The target was the PSP1 C-terminal domain-containing protein from Paenibacillus.

Target sequence: MAKIAIVKHNGSQTPYAFYTEIIDLKKDDLVVCDTQRGYETGRVLRISDSDQGVKPTRWIVSKVDTKGHVERVEKEKRISYLKQQIDIRRNEFTDVFINLLLSQNDKAMYSLLKELNELTNNINENKNNVELKDSFHFKDMSGKTFRAYKNNDCYVVLHSSDGGTVGYFYTIKSVKENLANRAWELLEDI

Starting minibinder sequence: GKSKFVRVKFTASNGKKLDIYVEKNKYTDLQIASMAVFLAKHFGITLEDALRIFEKAEKAINQ

Predicted starting complex, target first:
């Protein structure tokens, strides 16, 4: 049994009546209507089971299913938002910090950074014309024993028996100075 | 020697408490990266935490 739907088209002030056999049609559904000017879309304002003195001459063609389109649009908006938030956060860090964070999960990036560090370290050593071992032990003027590890263009100094909570980062220049002025006494390797 | 260093006391995300001394210097980004990788590996903390330690150190050096 045909029902009557009152439909409002975009840009029209006057709603129009159409016949429909669409069983689950309800208020606010988007429909395609067969009009004198061709197929036009509109929103359902109301639906009636009875002909209350208005006899439509034309029919609703179909209900428009926008679910897939709406989901796509919302996904696109979310992707754009996430990209923007990622860009904002990247701008808070230097390229070096970003590259190091990425290297935790990207072996190619890690390998590139490792080789770059090694090459830079070798260049700086040659400029200074003084060769230090990659690691060594020493005793400071207080008698405390330390181990030094070369790390690129610097040294990390740790207490020989430490628990892994304290470290000192020295420049190569300061290491050479402390050895030369005997503030640090080299110890034999164990 | 202590006046030549900035001291960074840091609690890592894994709960480890570190006391890191960094000699005052103008470090390149590559030097900072290398120190952060060493710190993360040797002290058993995330690379992100190590980078934050050196970021704090650089800010203190430049003040």
């Amino acid at each position: 049994m045909a029902k009557i739907a009152i439909v409002k088209h975009n840009g029209s002030q006057t709603p129009y009546a159409f016949y429909t056999e669409i069983i689950d049609l309800k208020k606010d559904d988007l429909v395609v209507c067969d009009t004198q000017r061709g197929y036009e879309t509109g929103r359902v304002l109301r639906i009636s089971d009875s002909d209350q003195g208005v006899k439509p001459t034309r029919w609703i063609v179909s209900k428009v299913d926008t679910k897939g389109h709406v989901e796509r649009v919302e996904k696109e908006k979310r992707i754009s938002y996430l990209k923007q938030q990622i860009d904002i956060r990247r701008n808070e860090f230097t390229d070096v910090f970003i590259n190091l964070l990425l290297s935790q999960n990207d072996k190619a990036m890690y390998s590139l950074l490792k080789e770059l560090n090694e090459l830079t370290n070798n260049i700086n050593e040659n400029k200074n014309n003084v060769e230090l071992k990659d690691s060594f032990h020493f005793k400071d003027m207080s008698g405390k024993t330390f181990r030094a590890y070369k790390n690129n263009d610097c040294y990390v100094v740790l207490h020989s028996s430490d628990g892994g909570t304290v470290g000192y980062f020295y420049t190569i220049k300061s290491v050479k100075e402390n050895l030369a002025n005997r503030a640090w006494e080299l110890l034999e390797d164990i | 020697g202590k006046s030549k260093f900035v001291r960074v006391k840091f609690t890592a995300s894994n709960g480890k408490k570190l006391d890191i001394y960094v000699e005052k210097n103008k470090y390149t980004d590559l030097q900072i990266a290398s120190m952060a990788v060493f710190l993360a590996k040797h002290f058993g903390i995330t690379l992100e935490d190590a980078l934050r330690i050196f970021e704090k150190a650089e800010k203190a050096i430049n003040q």

All structures and effects on binding were computed rather than measured.

The first trial made the change D29N in the binder's first helix, where Asp29 rested against target Val96. Predicted binding was essentially unchanged, and the starting design was kept. Asn29 lay against target Arg90 instead, suggesting that the negative charge here was dispensable.

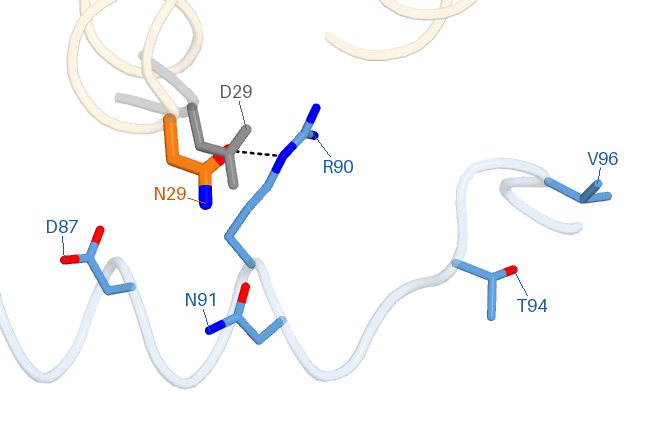
D29N near target Arg90 and Val96, with the old side chain in gray, the new one in orange and target residues in blue. The close-ups each come from a single predicted structure, whose polar contacts are dashed; some don't hold up in repeat predictions, and the text doesn't count them.

Trial 2 introduced M35Y in the same helix, replacing a methionine that touched target Cys154 and Phe169. The change was predicted to impair binding and was dropped. No reliable pose emerged, but a rigid, polar-tipped ring may fit poorly in a space occupied by flexible methionine.

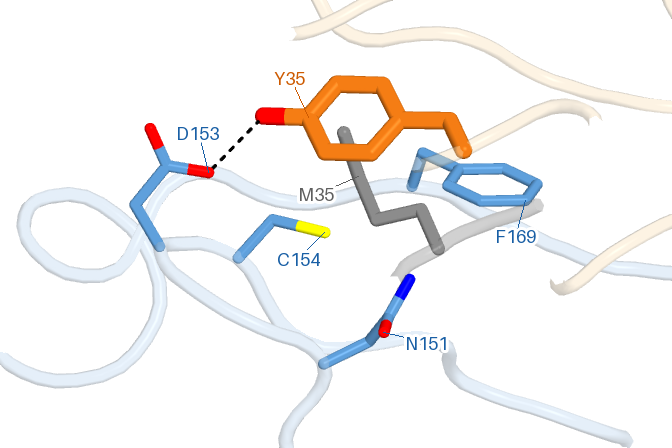
M35Y with target Asn151, Cys154 and Phe169.

Trial 3 combined N25L+L30F. The binder's loop residue Asn25 lay against target Thr171, and Leu30 in the first helix met target Leu116, Asn117 and Thr120. The modelled interface deteriorated, so the pair was set aside. Leu25 still touched Thr171, while Phe30 met target Leu113, Lys114 and Asn117. These contacts did not reveal which change was responsible.

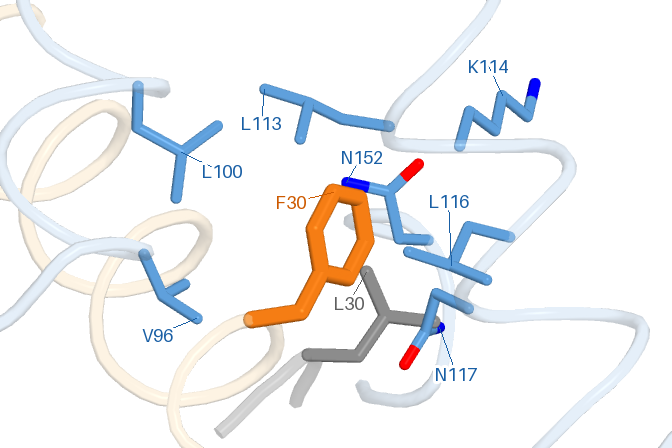
L30F with target Leu113, Lys114, Leu116 and Asn117.

In trial 4, I20H+E23Q+F54V altered three binder residues that contacted target Phe169. Ile20 in the second strand and Phe54 in the second helix leaned on it, while Glu23 paired with its backbone and hydrogen-bonded to target Thr171 and Ser174. The combination was predicted to be severely damaging and was discarded. The binder could not be placed with confidence. Reduced hydrophobic cover around Phe169 and weaker hydrogen bonds from neutral glutamine were both plausible causes.

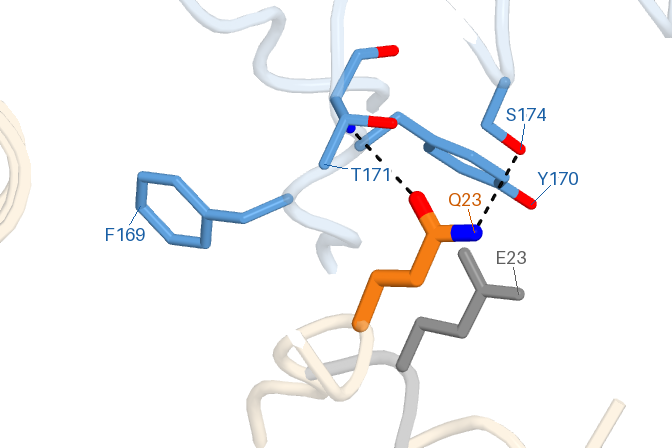
E23Q with target Phe169, Thr171 and Ser174.

Trial 5 tested Y21W+S34N. In the binder's second strand, Tyr21 touched target Val166 and Tyr168 and formed backbone hydrogen bonds with Gly167 and Phe169. In the first helix, Ser34 made a backbone hydrogen bond to target Asn151 and lay against Asn152. The pair was predicted to improve binding and gave the best design so far. Trp21 kept the strand pairing and the Tyr168 contact, and Asn34 added a hydrogen bond to Asn152. Either the broader ring or the longer polar side chain could have supplied the gain.

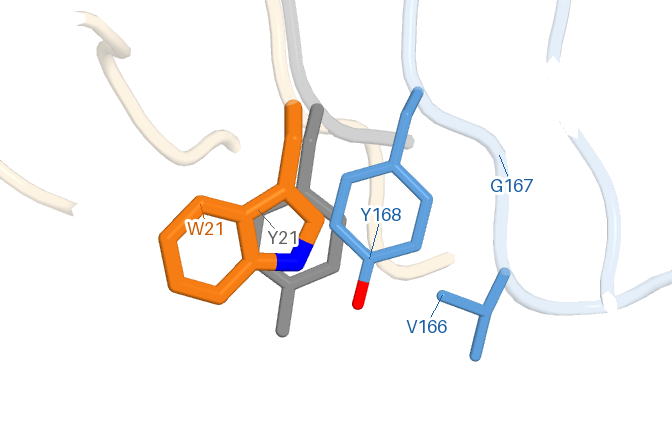
Y21W with target Val166, Gly167 and Tyr168.

Trial 6 applied N25G+M35K+L39Q to that design. Binder Asn25 touched target Thr171, while Met35 and Leu39 of the first helix both met target Phe169, with Met35 also reaching Cys154. These changes were expected to hurt badly and were not kept. No dependable pose was obtained. Placing charged and polar groups against a hydrophobic patch was a likely cause, although glycine may also have loosened the loop.

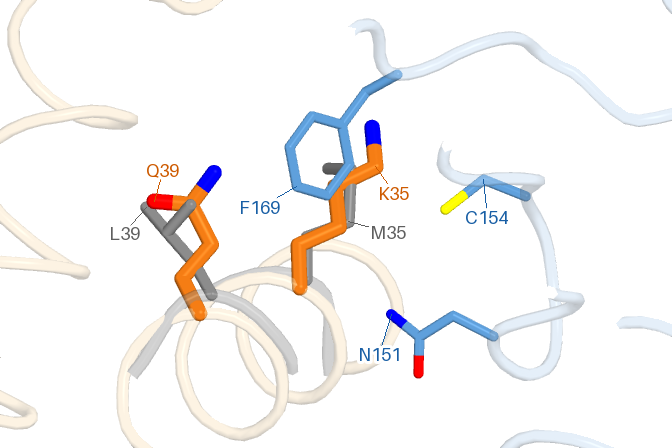
M35K+L39Q superimposed on the earlier design's pose, with target Asn151, Cys154 and Phe169.

Trial 7 made the changes D19Y+E23H+L51F. Binder Asp19 paired with the backbone of target Thr165 and Gly167, Glu23 held its hydrogen bonds to target Phe169, Thr171 and Ser174, and Leu51 in the second helix touched target Phe97 and Leu100. The modelled interface deteriorated sharply, and the variant was rejected. Its pose was too uncertain to interpret. As in trial 4, Glu23 had been replaced, which hinted at its importance without isolating it.

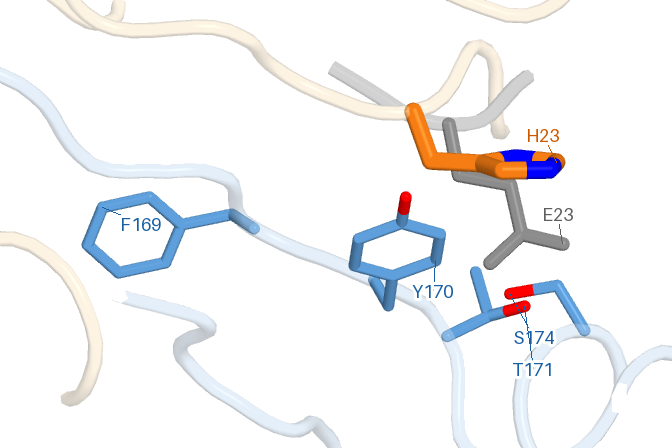
E23H with target Phe169, Thr171 and Ser174.

Trial 8 examined L30F alone, in a binder whose Leu30 now touched only target Asn117. The change was predicted to be advantageous and was carried forward. Phe30 reached target Tyr110, Leu113, Lys114 and Asn152, and binder Thr28 gained a hydrogen bond to target Asn117, although binder Val37 and Leu47 lost touch with target Leu100. The larger ring probably filled the space beside the target helix more fully. The different result in trial 3 could have reflected N25L or the absence of Y21W+S34N.

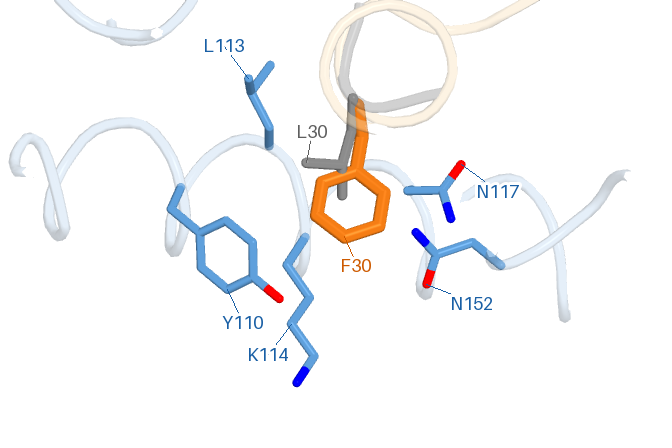
L30F with target Tyr110, Leu113, Lys114, Asn117 and Asn152, the earlier binder superimposed on the variant's pose.

Trial 9 paired L39I+T46D. Binder Leu39 rested on target Phe169, whereas the loop residue Thr46 had no persistent contact with the target. Both were predicted to be tolerated, without enough benefit to be adopted. Ile39 preserved the Phe169 contact, as might be expected from a hydrophobic residue of the same size, and Asp46 stayed clear of the target.

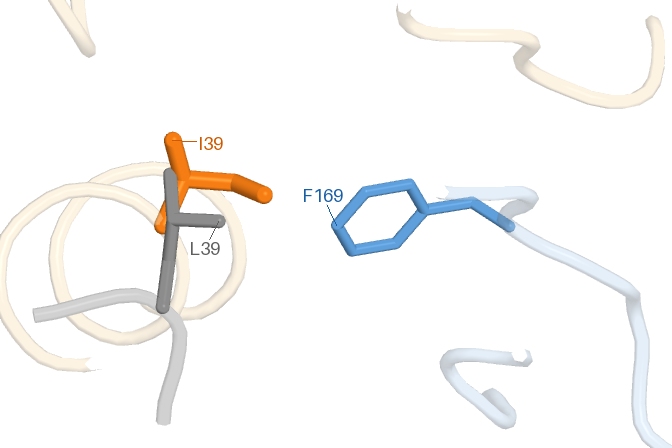
L39I with target Phe169.

The change in trial 10 was W21E, at the binder strand position that paired with target Gly167 and Phe169 and lay against Tyr168. It was expected to hurt binding, and tryptophan was retained. Glu21 kept all these partners, so the contacts alone did not explain the result. A charged side chain presumably covered Tyr168 less well than the ring of tyrosine or tryptophan.

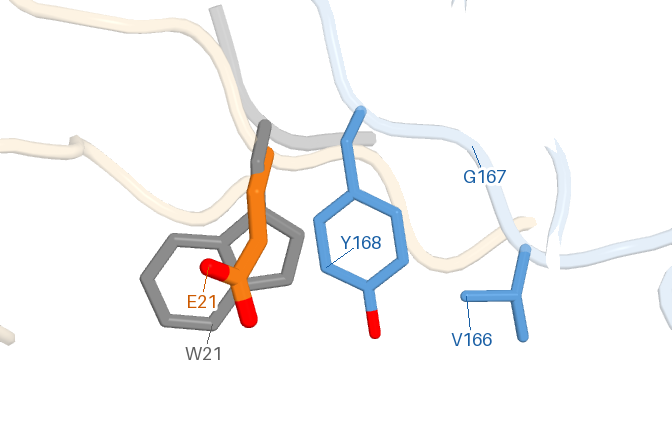
W21E with target Val166, Gly167 and Tyr168.

Trial 11 introduced F5H+E55A. Phe5 in the binder's first strand touched target Tyr170, and Glu55 in the second helix no longer made a lasting contact. The modelled interface was about as good as before, and the best design so far stood. His5 remained against Tyr170 and added a hydrogen bond to the backbone of target Phe169, which may have offset its lower hydrophobicity. Ala55 did not engage the target.

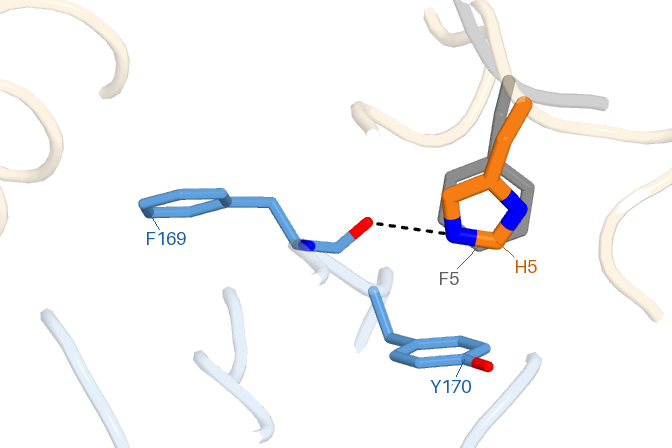
F5H with target Phe169 and Tyr170.

In trial 12, L39I+K56Q altered binder Leu39, which touched target Phe169, and Lys56, a second-helix residue with no regular target partner. The pair was predicted to be neutral and was not taken up. Ile39 again met Phe169, and Gln56 made no stable contact. Nearby, binder Phe38 took over from Phe43 against target Leu158, apparently an even exchange.

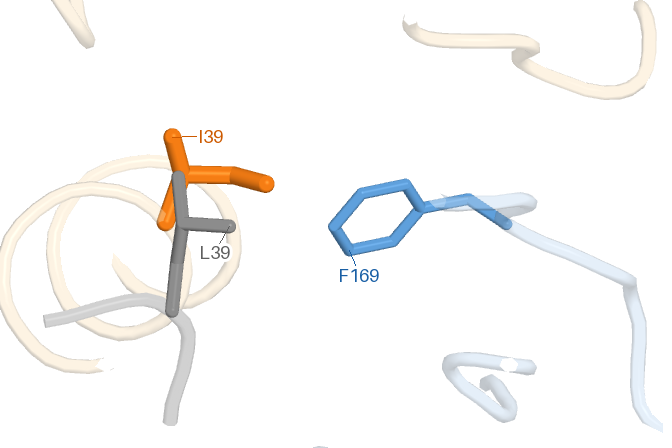
L39I beside target Phe169.

Trial 13 combined V37L+E48K+F54M. Val37 in the binder's first helix only grazed target Gln104. In the second helix, Glu48 had no consistent partner and Phe54 touched target Phe169. Together the changes were predicted to improve binding, and all three entered the best design so far. Leu37 reached target Leu100 and Gln104, Lys48 formed a salt bridge with target Glu92, and binder Leu47 gained contact with target Phe93, while Met54 only brushed Phe169. The longer hydrophobic side chain and the complementary charge were both plausible contributors, but neither was tested alone.

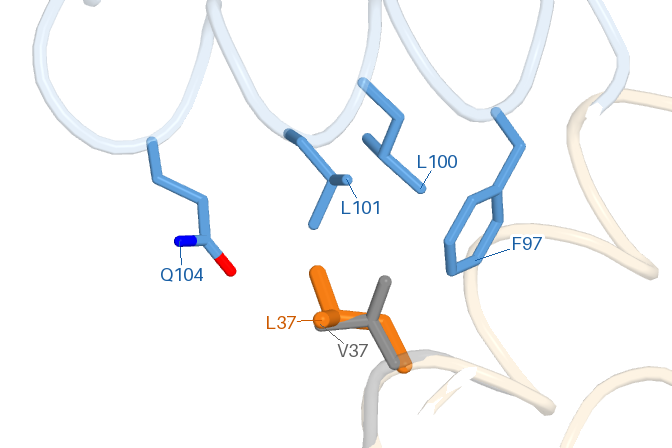
V37L with target Phe97, Leu100, Leu101 and Gln104, the earlier binder superimposed on the variant's pose.

Trial 14 tested F30H+N34A. Binder Phe30 by now contacted target Val96, Leu100, Tyr110, Leu113, Lys114, Asn117 and Asn152. Binder Asn34 touched target Leu100 and Asn152 and made a backbone hydrogen bond to Asn151. Predicted binding was impaired, so both residues were restored. The pose shifted, His30 retained only Asn152 through a hydrogen bond, and Ala34 no longer reached Leu100. Binder Thr28 also lost target Asn117 and Asn121. The smaller side chains probably left the target's helical surface poorly covered.

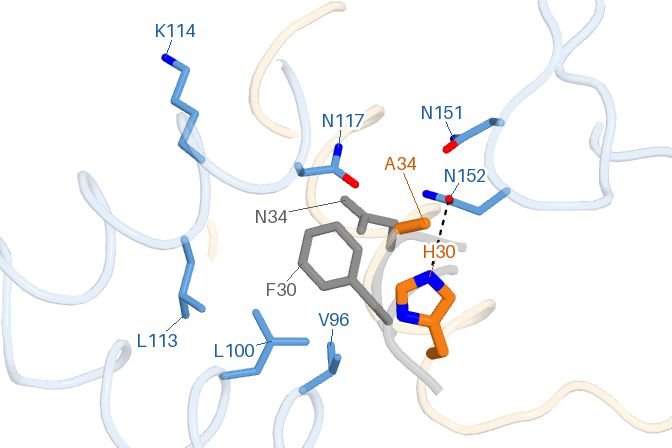
F30H+N34A with target Val96, Leu100, Leu113, Lys114, Asn117, Asn151 and Asn152.

Trial 15 made the single change L39A, where the binder's leucine lay against target Phe169. It was predicted to be damaging and was abandoned. Ala39 scarcely reached the ring, and neighbouring contacts rearranged. Given the tolerance of isoleucine, the position appeared to need more hydrophobic bulk than a methyl group provides.

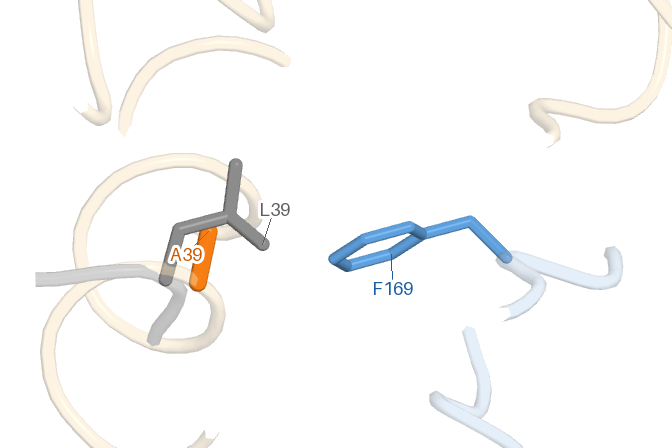
L39A with target Phe169.

Trial 16 introduced D29T+L39W+K41T along the binder's first helix. Asp29 touched target Val96, Leu39 met target Phe169, and Lys41 hydrogen-bonded to target Gln104. The set was expected to hurt binding greatly and was discarded. Thr29 kept its contact, but Thr41 lost the hydrogen bond. Trp39 extended to target Val156 and Gly167, while binder Ile20, Asn34 and Met35 lost target Phe169, Asn152 and Cys154, respectively. Tryptophan may have crowded out its neighbours, although its effect could not be separated from the others.

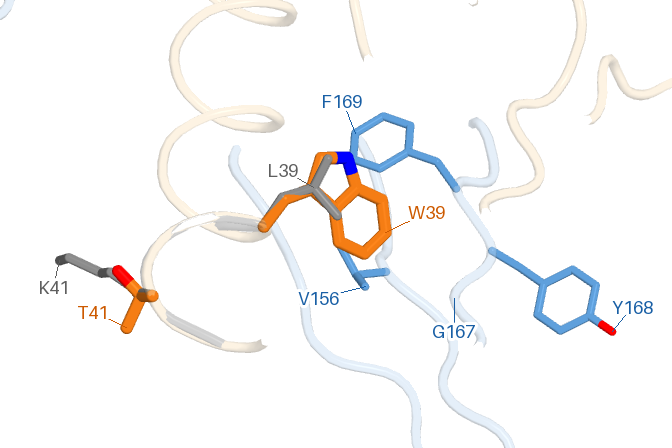
L39W+K41T with target Val156, Gly167, Tyr168 and Phe169, the earlier binder superimposed on the variant's pose.

Trial 17 applied M35Y+L37I+K41Q to the same helix. Met35 touched target Cys154 and Phe169 and made a backbone hydrogen bond to Asn151. Leu37 met target Leu100 and Gln104, and Lys41 hydrogen-bonded to Gln104. The modelled interface deteriorated markedly, and none of the changes was kept. Tyr35 touched the same partners but lost the hydrogen bond, Ile37 lay against target Phe97, Leu100 and Leu101, and Gln41 still bonded to Gln104. Tyrosine was the main suspect, since it had also been unfavorable alone in trial 2.

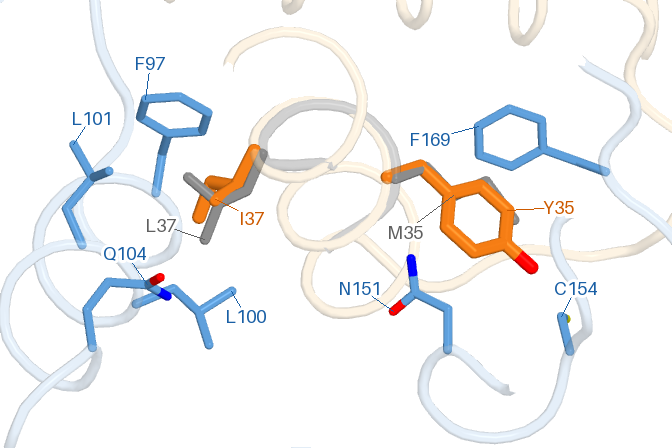
L37I+M35Y with target Phe97, Leu100, Leu101, Gln104, Asn151, Cys154 and Phe169.

Trial 18 tested L18F in the binder's second strand, where Leu18 rested against target Thr165. The change was predicted to impair binding and was not retained. Phe18 found no additional partner, and the distant binder Phe30 lost contact with target Leu100. The contacts offered no clear explanation.

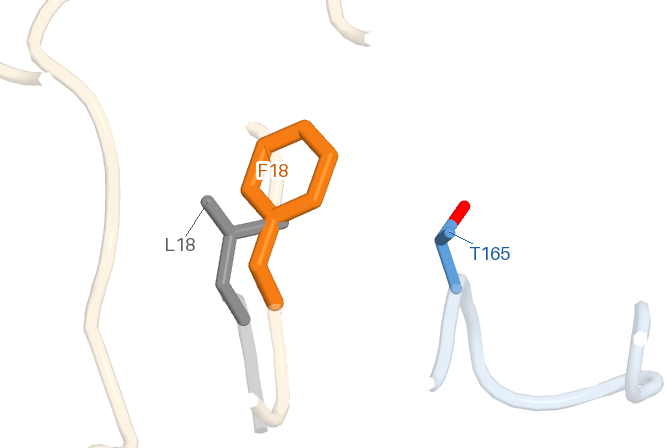
L18F with target Thr165.

The best design overall came from trial 13 and carried Y21W+L30F+S34N+V37L+E48K+F54M. Its interface was modelled with confidence, and it was predicted to bind far better than the starting design.

Final sequence: GKSKFVRVKFTASNGKKLDIWVEKNKYTDFQIANMALFLAKHFGITLKDALRIMEKAEKAINQ

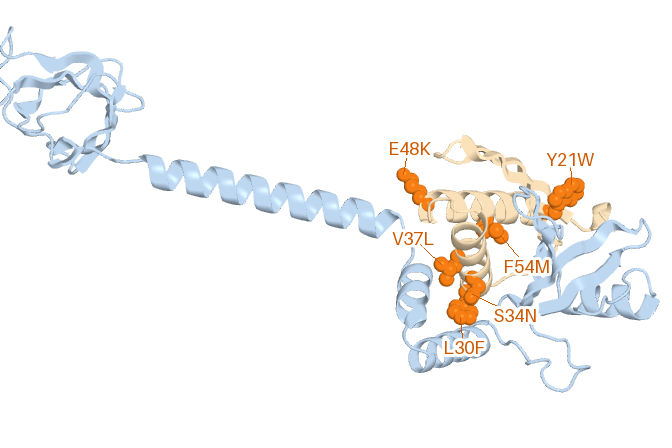
The final complex, with the target in pale blue, the binder in pale orange and side chains that differ from the start as orange spheres.

On the target's sheet, the predictions favored a binder strand whose residues 19, 21 and 23 paired with the backbone from target Thr165 to Phe169. They preferred an aromatic residue at binder position 21 against target Tyr168. Glu23, bonded to target Thr171 and Ser174, seemed worth keeping, although it was never changed alone. Around target Phe169, they favored medium-sized hydrophobic side chains, with methionine at binder position 35 and leucine or isoleucine at 39.

On the target's helices, they favored binder Phe30 against target Tyr110, Leu113 and Lys114. Support for binder Asn34 beside target Asn152, Leu37 against target Leu100 and Lys48 opposite target Glu92 came only from combined changes. The single changes to avoid, according to the predictions, were L18F, W21E, M35Y and L39A. Combinations that placed polar residues or a bulky tryptophan against target Phe169 were also strongly disfavored.